# Shaping a minibinder against a HEAT repeat protein

The binder covers a mostly helical surface on a HEAT repeat domain-containing protein from Chloroflexota. Methionines form a nonpolar patch there, bordered by charged residues and tyrosines. The binder has 66 residues, with two helices joined by an aspartate-rich loop.

Target sequence: MTDPDPNVVRQLLAELRDFDKEKRRTAVMKLGMIGGEEAVQTLIMVVKNRNEDLIVRGRAALMLGKLGDTRAVGPLIEALDAPGYQTRLYAVQSLGKLGDQRAIGPLLRMFETSHDKFREAARESLRRLGYDPEREKATEATAEVESKSER

Starting binder: QFSPEELRALFAEALAIFLQLYEDYVAGKASGDDDDDDDDDDESADDFVRQFPDMGAFLYQLAKSQ

A model of the two together, with the target as the first chain:
């Protein structure tokens, strides 16, 4: 395990405060690539920042899944309802990668209320967490049929 | 601090991530599902062409400074 150079981290944090969003978009990726404690803490703040550029937020969500620190689980669950297509998509995918069971309920809600790519992403992330929504769905359908025939 | 194998892994990860970003950008454009103007406003395919070499240069300099 190698801690990142504090001077490199300091420079990236300064670039994440640049008013040029192109600089912030690249800095968030670089910070995610080098990792470390400050990267996790900072990327959590970025993904939660409602005033941030939506591409920066989405990239922060993606990088948190790469970093694998379960401190991101709560913030990423909240990001499931955030503005930004990429922010929501990467939150779904990253929650599956993080492997924390807390994400099952929120991801199942996403699966049940979504169509298209969000539904498929939620399905895949649920499977990574050990939850097969199709098996649970088939079990519910069988139970409903039995219930109706007994009325 | 970065071994040759660690550096190779970082470059492979960076490539995979940028390919994912590009594929999702293309899919978002093709779907016609515009959630937010910022996602469509100022990102283009050319931005990805610049960003990946910039990441590579950053990772290379990081390895040399170690």
């Amino acid at each position: 395990m190698t801690d990142p150079d504090p001077n490199v981290v300091r420079q990236l944090l300064a670039e994440l405060r640049d008013f040029d969003k192109e600089k912030r978009r690249t800095a968030v990726m670089k910070l995610g690539m080098i990792g470390g404690e400050e990267a996790v803490q900072t990327l959590i703040m970025v993904v939660k920042n409602r005033n941030e550029d939506l591409i920066v937020r989405g990239r922060a969500a993606l990088m948190l899944g790469k970093l694998g620190d379960t401190r991101a689980v709560g913030p990423l669950i909240e990001a499931l309802d955030a503005p930004g297509y990429q922010t929501r998509l990467y939150a779904v995918q990253s929650l599956g990668k993080l492997g924390d069971q807390r994400a099952i309920g929120p991801l199942l809600r996403m699966f049940e209320t979504s169509h298209d790519k969000f539904r498929e992403a939620a399905r895949e992330s649920l499977r990574r967490l050990g939850y097969d929504p199709e098996r649970e769905k088939a079990t519910e359908a069988t139970a409903e049929v039995e219930s109706k025939s007994e009325r | 601090q970065f071994s040759p194998e660690e550096l190779r892994a970082l470059f492979a990860e960076a490539l995979a991530i940028f390919l994912q970003l590009y594929e999702d950008y293309v899919a978002g454009k093709a779907s016609g599902d515009d959630d937010d103007d910022d996602d469509d406003d100022d990102e283009s395919a050319d931005d990805f062409v610049r960003q990946f070499p910039d990441m590579g240069a950053f990772l290379y300099q990081l390895a040399k400074s170690q």

All structures and binding effects here are computed, and only experiments could confirm them. Each mutant carries substitutions in the binder and is compared with the incumbent, the best design so far, from which it is made.

## The methionine patch and its polar border

Q: What does Ile17Phe + Gly28Ala do in the first helix? Ile17 rests on target Met29 and Met63, while Gly28 has no lasting contact.

A: Predicted binding is improved, and both substitutions carry forward. Phe17 keeps those partners and adds target Met33, Leu62 and Lys66, while Ala28 grazes target Tyr85. The larger ring probably fills the patch better, though alanine may also help by stabilizing the helix.

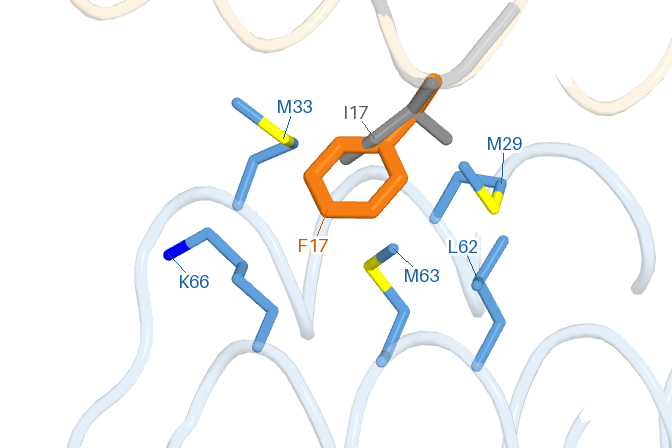
Ile17Phe beside target Met29, Met33, Leu62, Met63 and Lys66, with the old side chain gray, the new one orange and target residues blue. The close-ups each come from a single predicted structure, whose polar contacts are dashed; the text counts only contacts that most of the models share.

Q: How does the loop respond to Asp33Glu + Glu43Asp? Asp33 has no regular partner; Glu43 touches target Ile55 and forms a salt bridge with Arg59.

A: Predicted binding is essentially unchanged, so the incumbent stays. The binder shifts, and Glu33 reaches target Tyr85 and Arg88 as Asp43 loses contact. Gain and loss may cancel.

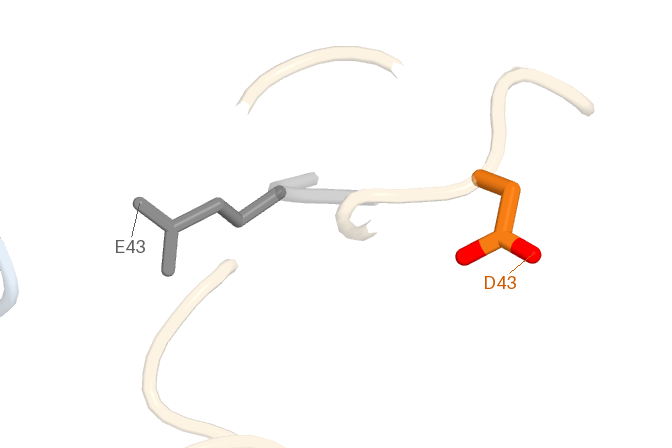
Glu43Asp, with the old binder overlaid on the new pose and no target residue near enough to draw.

Q: What about Glu43Leu + Gln51Glu? Glu43 meets target Ile55 and Arg59. Gln51, in the second helix, lies against target Thr26 and hydrogen-bonds to Glu22 and Arg59.

A: The pair is predicted to be tolerated but is not adopted. Leu43 retains target Ile55, while Glu51 hydrogen-bonds to target Thr26 and pairs with Arg59, perhaps replacing the lost salt bridge.

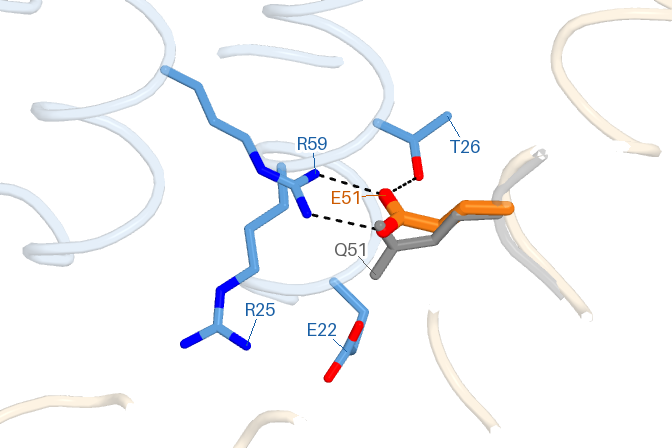
Gln51Glu with target Glu22, Arg25, Thr26 and Arg59.

Q: How does Asp38Glu + Met55Tyr fare? Loop residue Asp38 contacts target Gly84 and Arg88. Met55, in the second helix, sits against target Met29, Lys30 and Met33.

A: This mutant comes out far behind in the prediction. Glu38 disengages, and although Tyr55 keeps the same neighbors, binder Ala14 and Phe18 lose their methionine contacts. The rigid ring may fit poorly, but the loop change could also contribute.

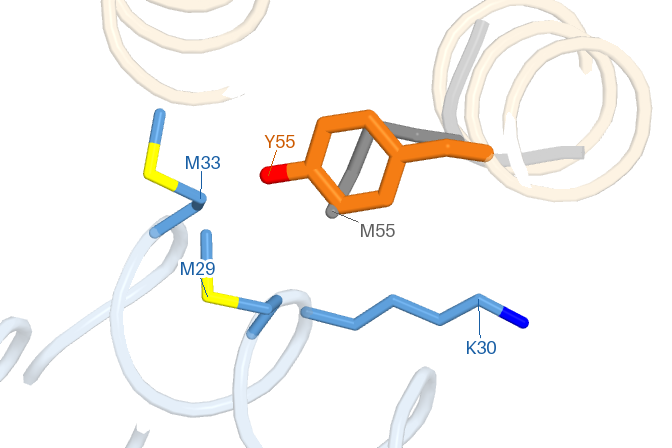
Met55Tyr with target Met29, Lys30 and Met33.

Q: What follows from Asp39Glu + Gln66His? Asp39 in the loop brushes target Tyr85, and the terminal Gln66 brushes target Asp5.

A: The mutant is about level in the prediction and is not kept. Glu39 leans on target Leu54 and His66 skims target Thr2, contacts that seem to add little.

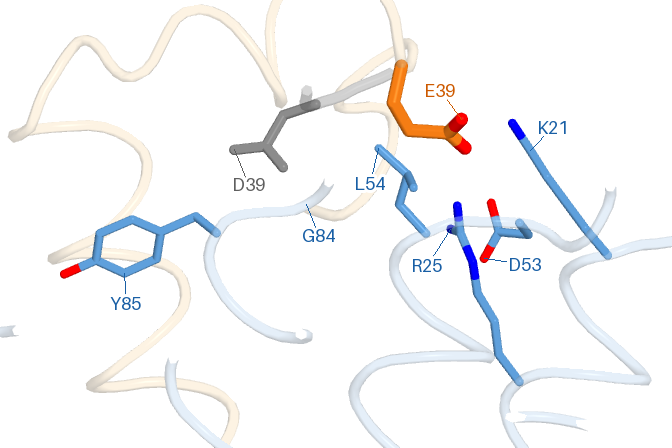
Asp39Glu with target Lys21, Arg25, Asp53, Leu54, Gly84 and Tyr85.

Q: And Gln20Glu + Asp39Ser? Gln20, in the first helix, hydrogen-bonds to target Gln93, while Asp39 just reaches target Tyr85.

A: Predicted binding is greatly reduced. Neither new residue holds a contact, and binder Glu13 and Ala14 part from target Met33. Glutamate lacks glutamine's hydrogen-bond donor and is costlier to remove from water, a plausible cause, though the serine's share is unknown.

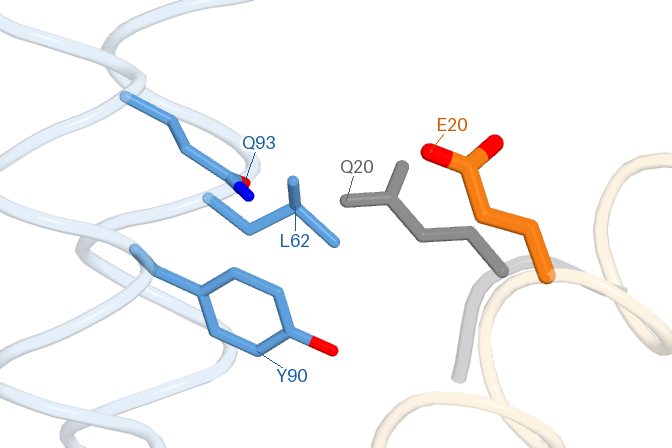
Gln20Glu with target Leu62, Tyr90 and Gln93.

## The acidic loop and its flanking helices

Q: What does Glu43Pro + Pro53Arg + Asp54Glu do? Glu43 contacts target Ile55 and Arg59. In the second helix, Pro53 has no stable partner and Asp54 pairs with target Lys30.

A: The combination is predicted to be advantageous and becomes the incumbent. Glu54 keeps the salt bridge and adds packing against target Thr26 and Lys30. Pro43 only grazes target Arg25, and Arg53 stays unengaged. Glutamate's longer reach may help, as may removing a proline from the helix.

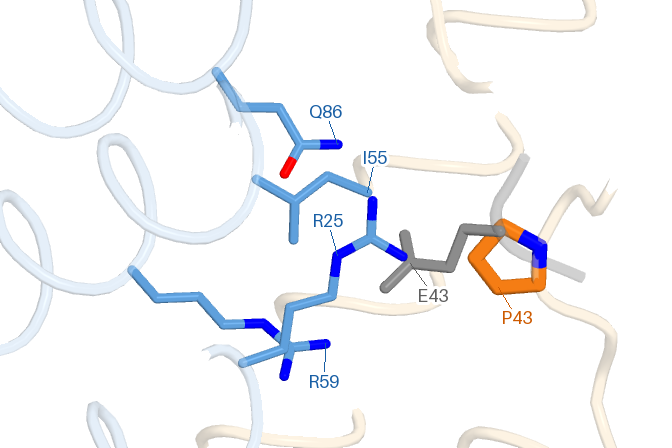
Glu43Pro with target Arg25, Ile55, Arg59 and Gln86.

Q: Where does Leu21Met + Pro43Gln + Gln51Ser land? Leu21, in the first helix, nestles among target Met29, Arg59, Leu62 and Tyr90. Pro43 skims target Arg25, and Gln51 hydrogen-bonds to target Arg59.

A: Predicted binding is about unchanged, leaving the incumbent in place. Met21 keeps leucine's partners, suggesting that either aliphatic side chain fits. Gln43 touches target Ile55, and Ser51 hydrogen-bonds to target Thr26.

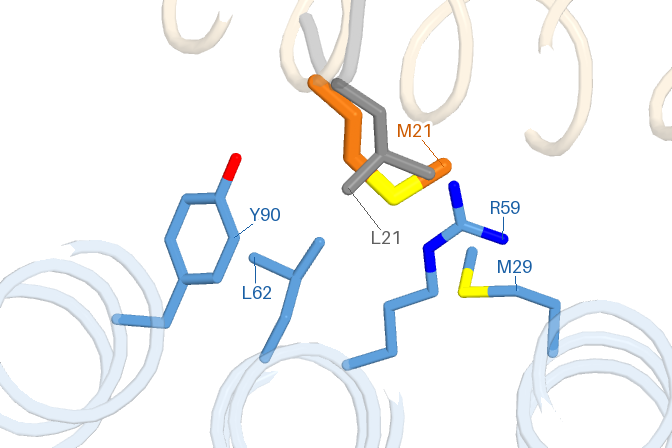
Leu21Met with target Met29, Arg59, Leu62 and Tyr90.

Q: What comes of Asp36Leu + Leu62Val? Loop residue Asp36 touches target Leu54 and Gly84 and hydrogen-bonds to the Tyr85 backbone. Leu62, in the binder's second helix, lightly meets target Val8 and Ile34.

A: This mutant comes out ahead in the prediction, and both substitutions are kept. Leu36 and Val62 merely brush target Ile55 and Val8, respectively, which does not explain the gain. A shift of the binder might: Asp35 now meets target Leu54 and Gly84, and Glu13 pairs with target Lys66.

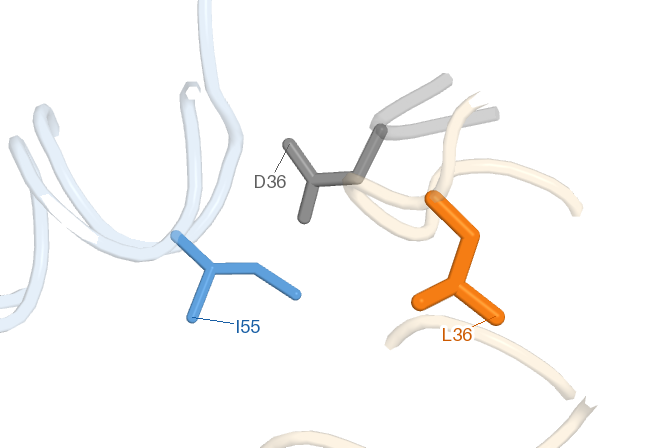
Asp36Leu near target Ile55, with the old binder overlaid on the new pose.

Q: How does the second helix take Gln51Glu + Ala63Arg? Gln51 hydrogen-bonds to target Arg59, and Ala63 has no lasting contact.

A: The pair is predicted to be tolerated, without displacing the incumbent. Glu51 engages target Thr26 and Arg59, and Arg63 grazes target Met33. Binder Glu13 loses its salt bridge, possibly offsetting any gain.

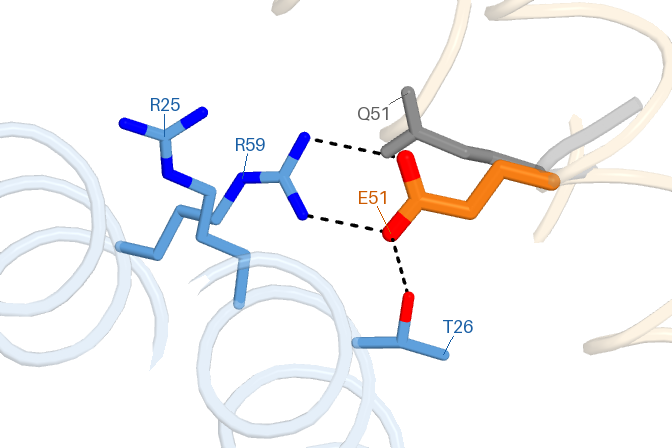
Gln51Glu with target Arg25, Thr26 and Arg59.

## The nonpolar core and the rim

Q: What is the effect of Leu21Trp + Phe58Trp? Leu21 contacts target Met29, Arg59, Leu62 and Tyr90. Phe58, in the second helix, lies among target Val8, Leu12, Lys30 and Ile34.

A: The pair is predicted to be severely damaging. Trp58 keeps the same partners, but Trp21 trades target Met29 and Leu62 for Ile55 and Gln86, and binder Asp35 loses contacts. Tryptophan may be too bulky at one or both sites.

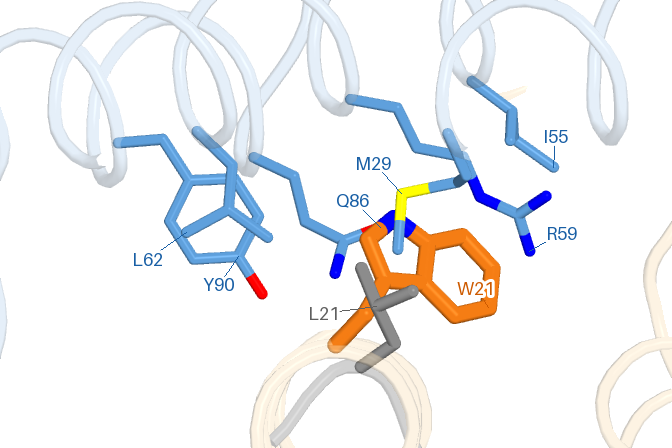
Leu21Trp with target Met29, Ile55, Arg59, Leu62, Gln86 and Tyr90.

Q: What about Phe2Met + Asp40Trp? Phe2, near the binder's start, has no regular partner. Loop residue Asp40 pairs with target Lys21 and Arg25, though acidic Glu22 and Asp53 lie nearby.

A: Predicted binding is reduced. Met2 touches target Met1, Trp40 rests on target Ile55 and Gln86, and binder Asp35 loses contacts. The new packing probably fails to repay the lost salt bridges and loop anchoring.

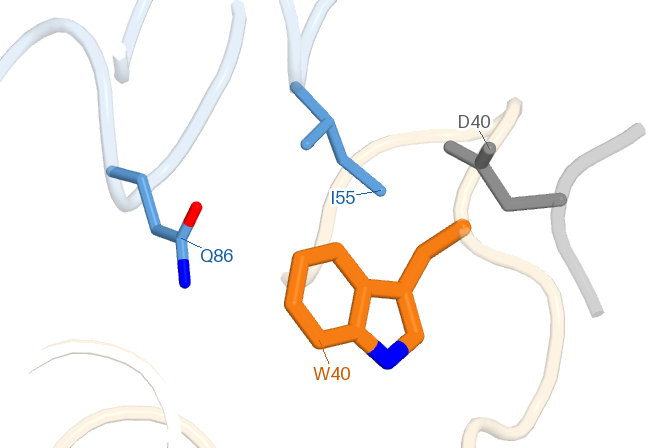
Asp40Trp near target Ile55 and Gln86, with the old binder overlaid on the new pose.

Q: How does Phe2Tyr + Met55Glu + Leu59Met compare? Phe2 is unengaged, Met55 covers target Met29, Lys30 and Met33, and Leu59, a helical turn along, touches target Met33.

A: It falls far behind in the prediction. Tyr2 stays free, Met59 reaches target Met33 and Ile34, and Glu55 retains only target Met29. Placing a charge on the nonpolar patch is the likeliest cost.

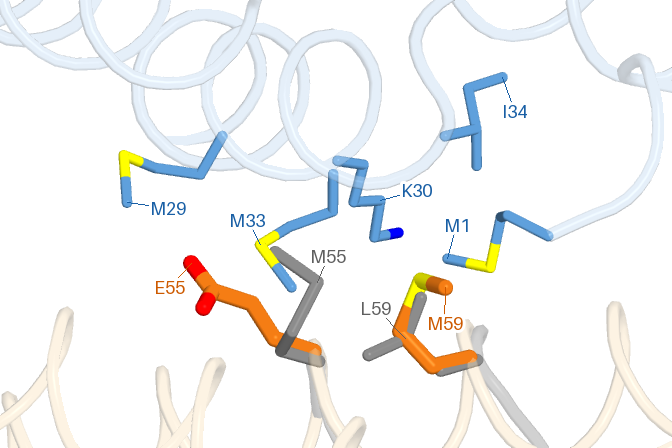
Met55Glu + Leu59Met with target Met1, Met29, Lys30, Met33 and Ile34.

Q: What does Ala27Glu + Gln51Glu bring? Ala27, in the first helix, skims target Tyr85, while Gln51 hydrogen-bonds to target Arg59.

A: Predicted binding is effectively unchanged, and the incumbent stands. Glu27 forms a salt bridge with target Lys117, and Glu51 engages target Arg59 and Thr26. Such charge pairs may barely repay the cost of shedding water.

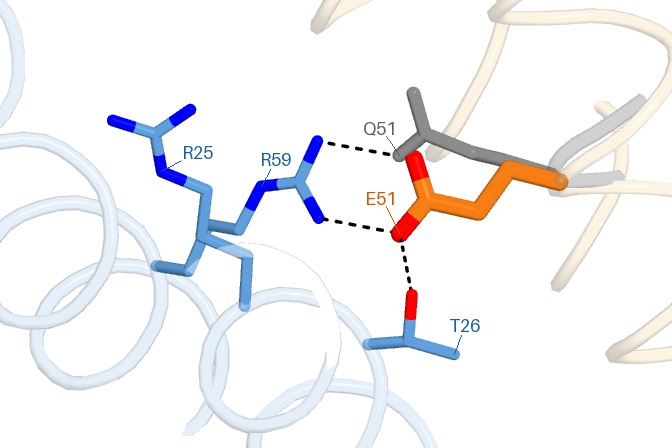
Gln51Glu beside target Arg25, Thr26 and Arg59.

Q: What happens with Phe18Tyr + Asp35Thr + Phe58Tyr? Phe18, in the first helix, touches target Met29. Asp35 lies against target Leu54, Gly84 and Tyr85, hydrogen-bonding to the Tyr85 and Gln86 backbone. Phe58 contacts target Val8, Leu12, Lys30 and Ile34.

A: The mutant comes out behind in the prediction. Tyr18 keeps its partner, Thr35 disengages and Tyr58 loses target Val8. Either the lost backbone bonds or the new hydroxyls in nonpolar surroundings could be responsible.

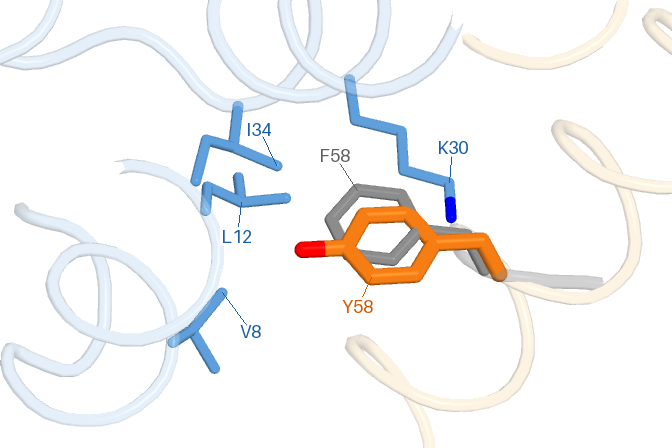
Phe58Tyr with target Val8, Leu12, Lys30 and Ile34.

Q: How does Asp37Asn + Met55Asn fare? Loop residue Asp37 pairs with target Lys21 near acidic Asp53, and Met55 rests on target Met29, Lys30 and Met33.

A: The pair is predicted to be damaging. Asn37 loses contact, and Asn55 scarcely reaches methionine's former partners. A short polar side chain probably underfills this site, though the lost salt bridge may also count.

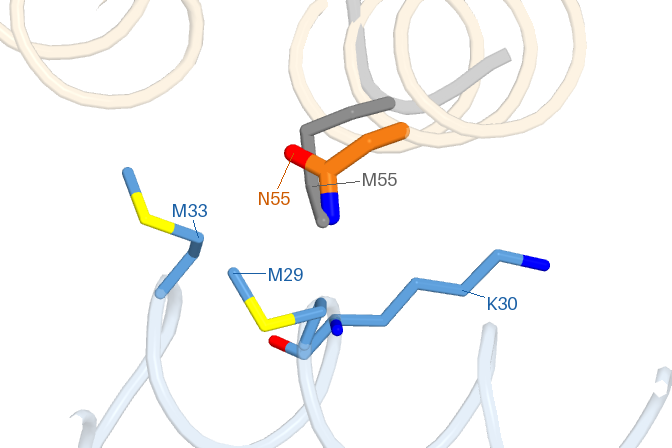
Met55Asn with target Met29, Lys30 and Met33.

## The whole interface

The best design carries Ile17Phe + Gly28Ala + Asp36Leu + Glu43Pro + Pro53Arg + Asp54Glu + Leu62Val and comes out far ahead of the start in the prediction.

Final binder: QFSPEELRALFAEALAFFLQLYEDYVAAKASGDDDLDDDDDDPSADDFVRQFREMGAFLYQVAKSQ

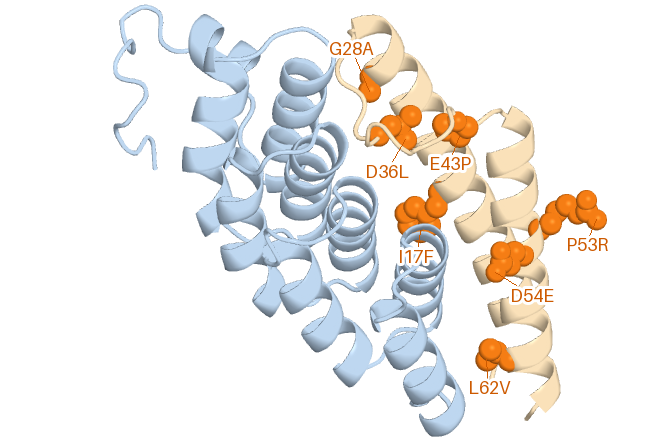
The final complex, with the target pale blue, the binder pale orange and side chains that differ from the start as orange spheres.

Because substitutions always come in groups, preferences at single positions are inferences. The predictions favor a nonpolar face over target Met29, Met33 and their neighbors: phenylalanine at binder positions 17, 18 and 58, leucine or methionine at 21, methionine at 55 and leucine at 59. Around it, they favor binder Gln20 facing target Gln93, Glu54 beside target Lys30, and a loop offering Asp35 to the target backbone and acidic side chains to target Lys21 and Arg25. Binder positions 43 and 51 appear permissive, and extra salt bridges at the rim bring no clear gain.

The predictions argue against aromatic, charged or short polar replacements for Met55, tryptophans at 21 and 58 together, glutamate at 20, and removing the acidic groups at 35, 37 or 40.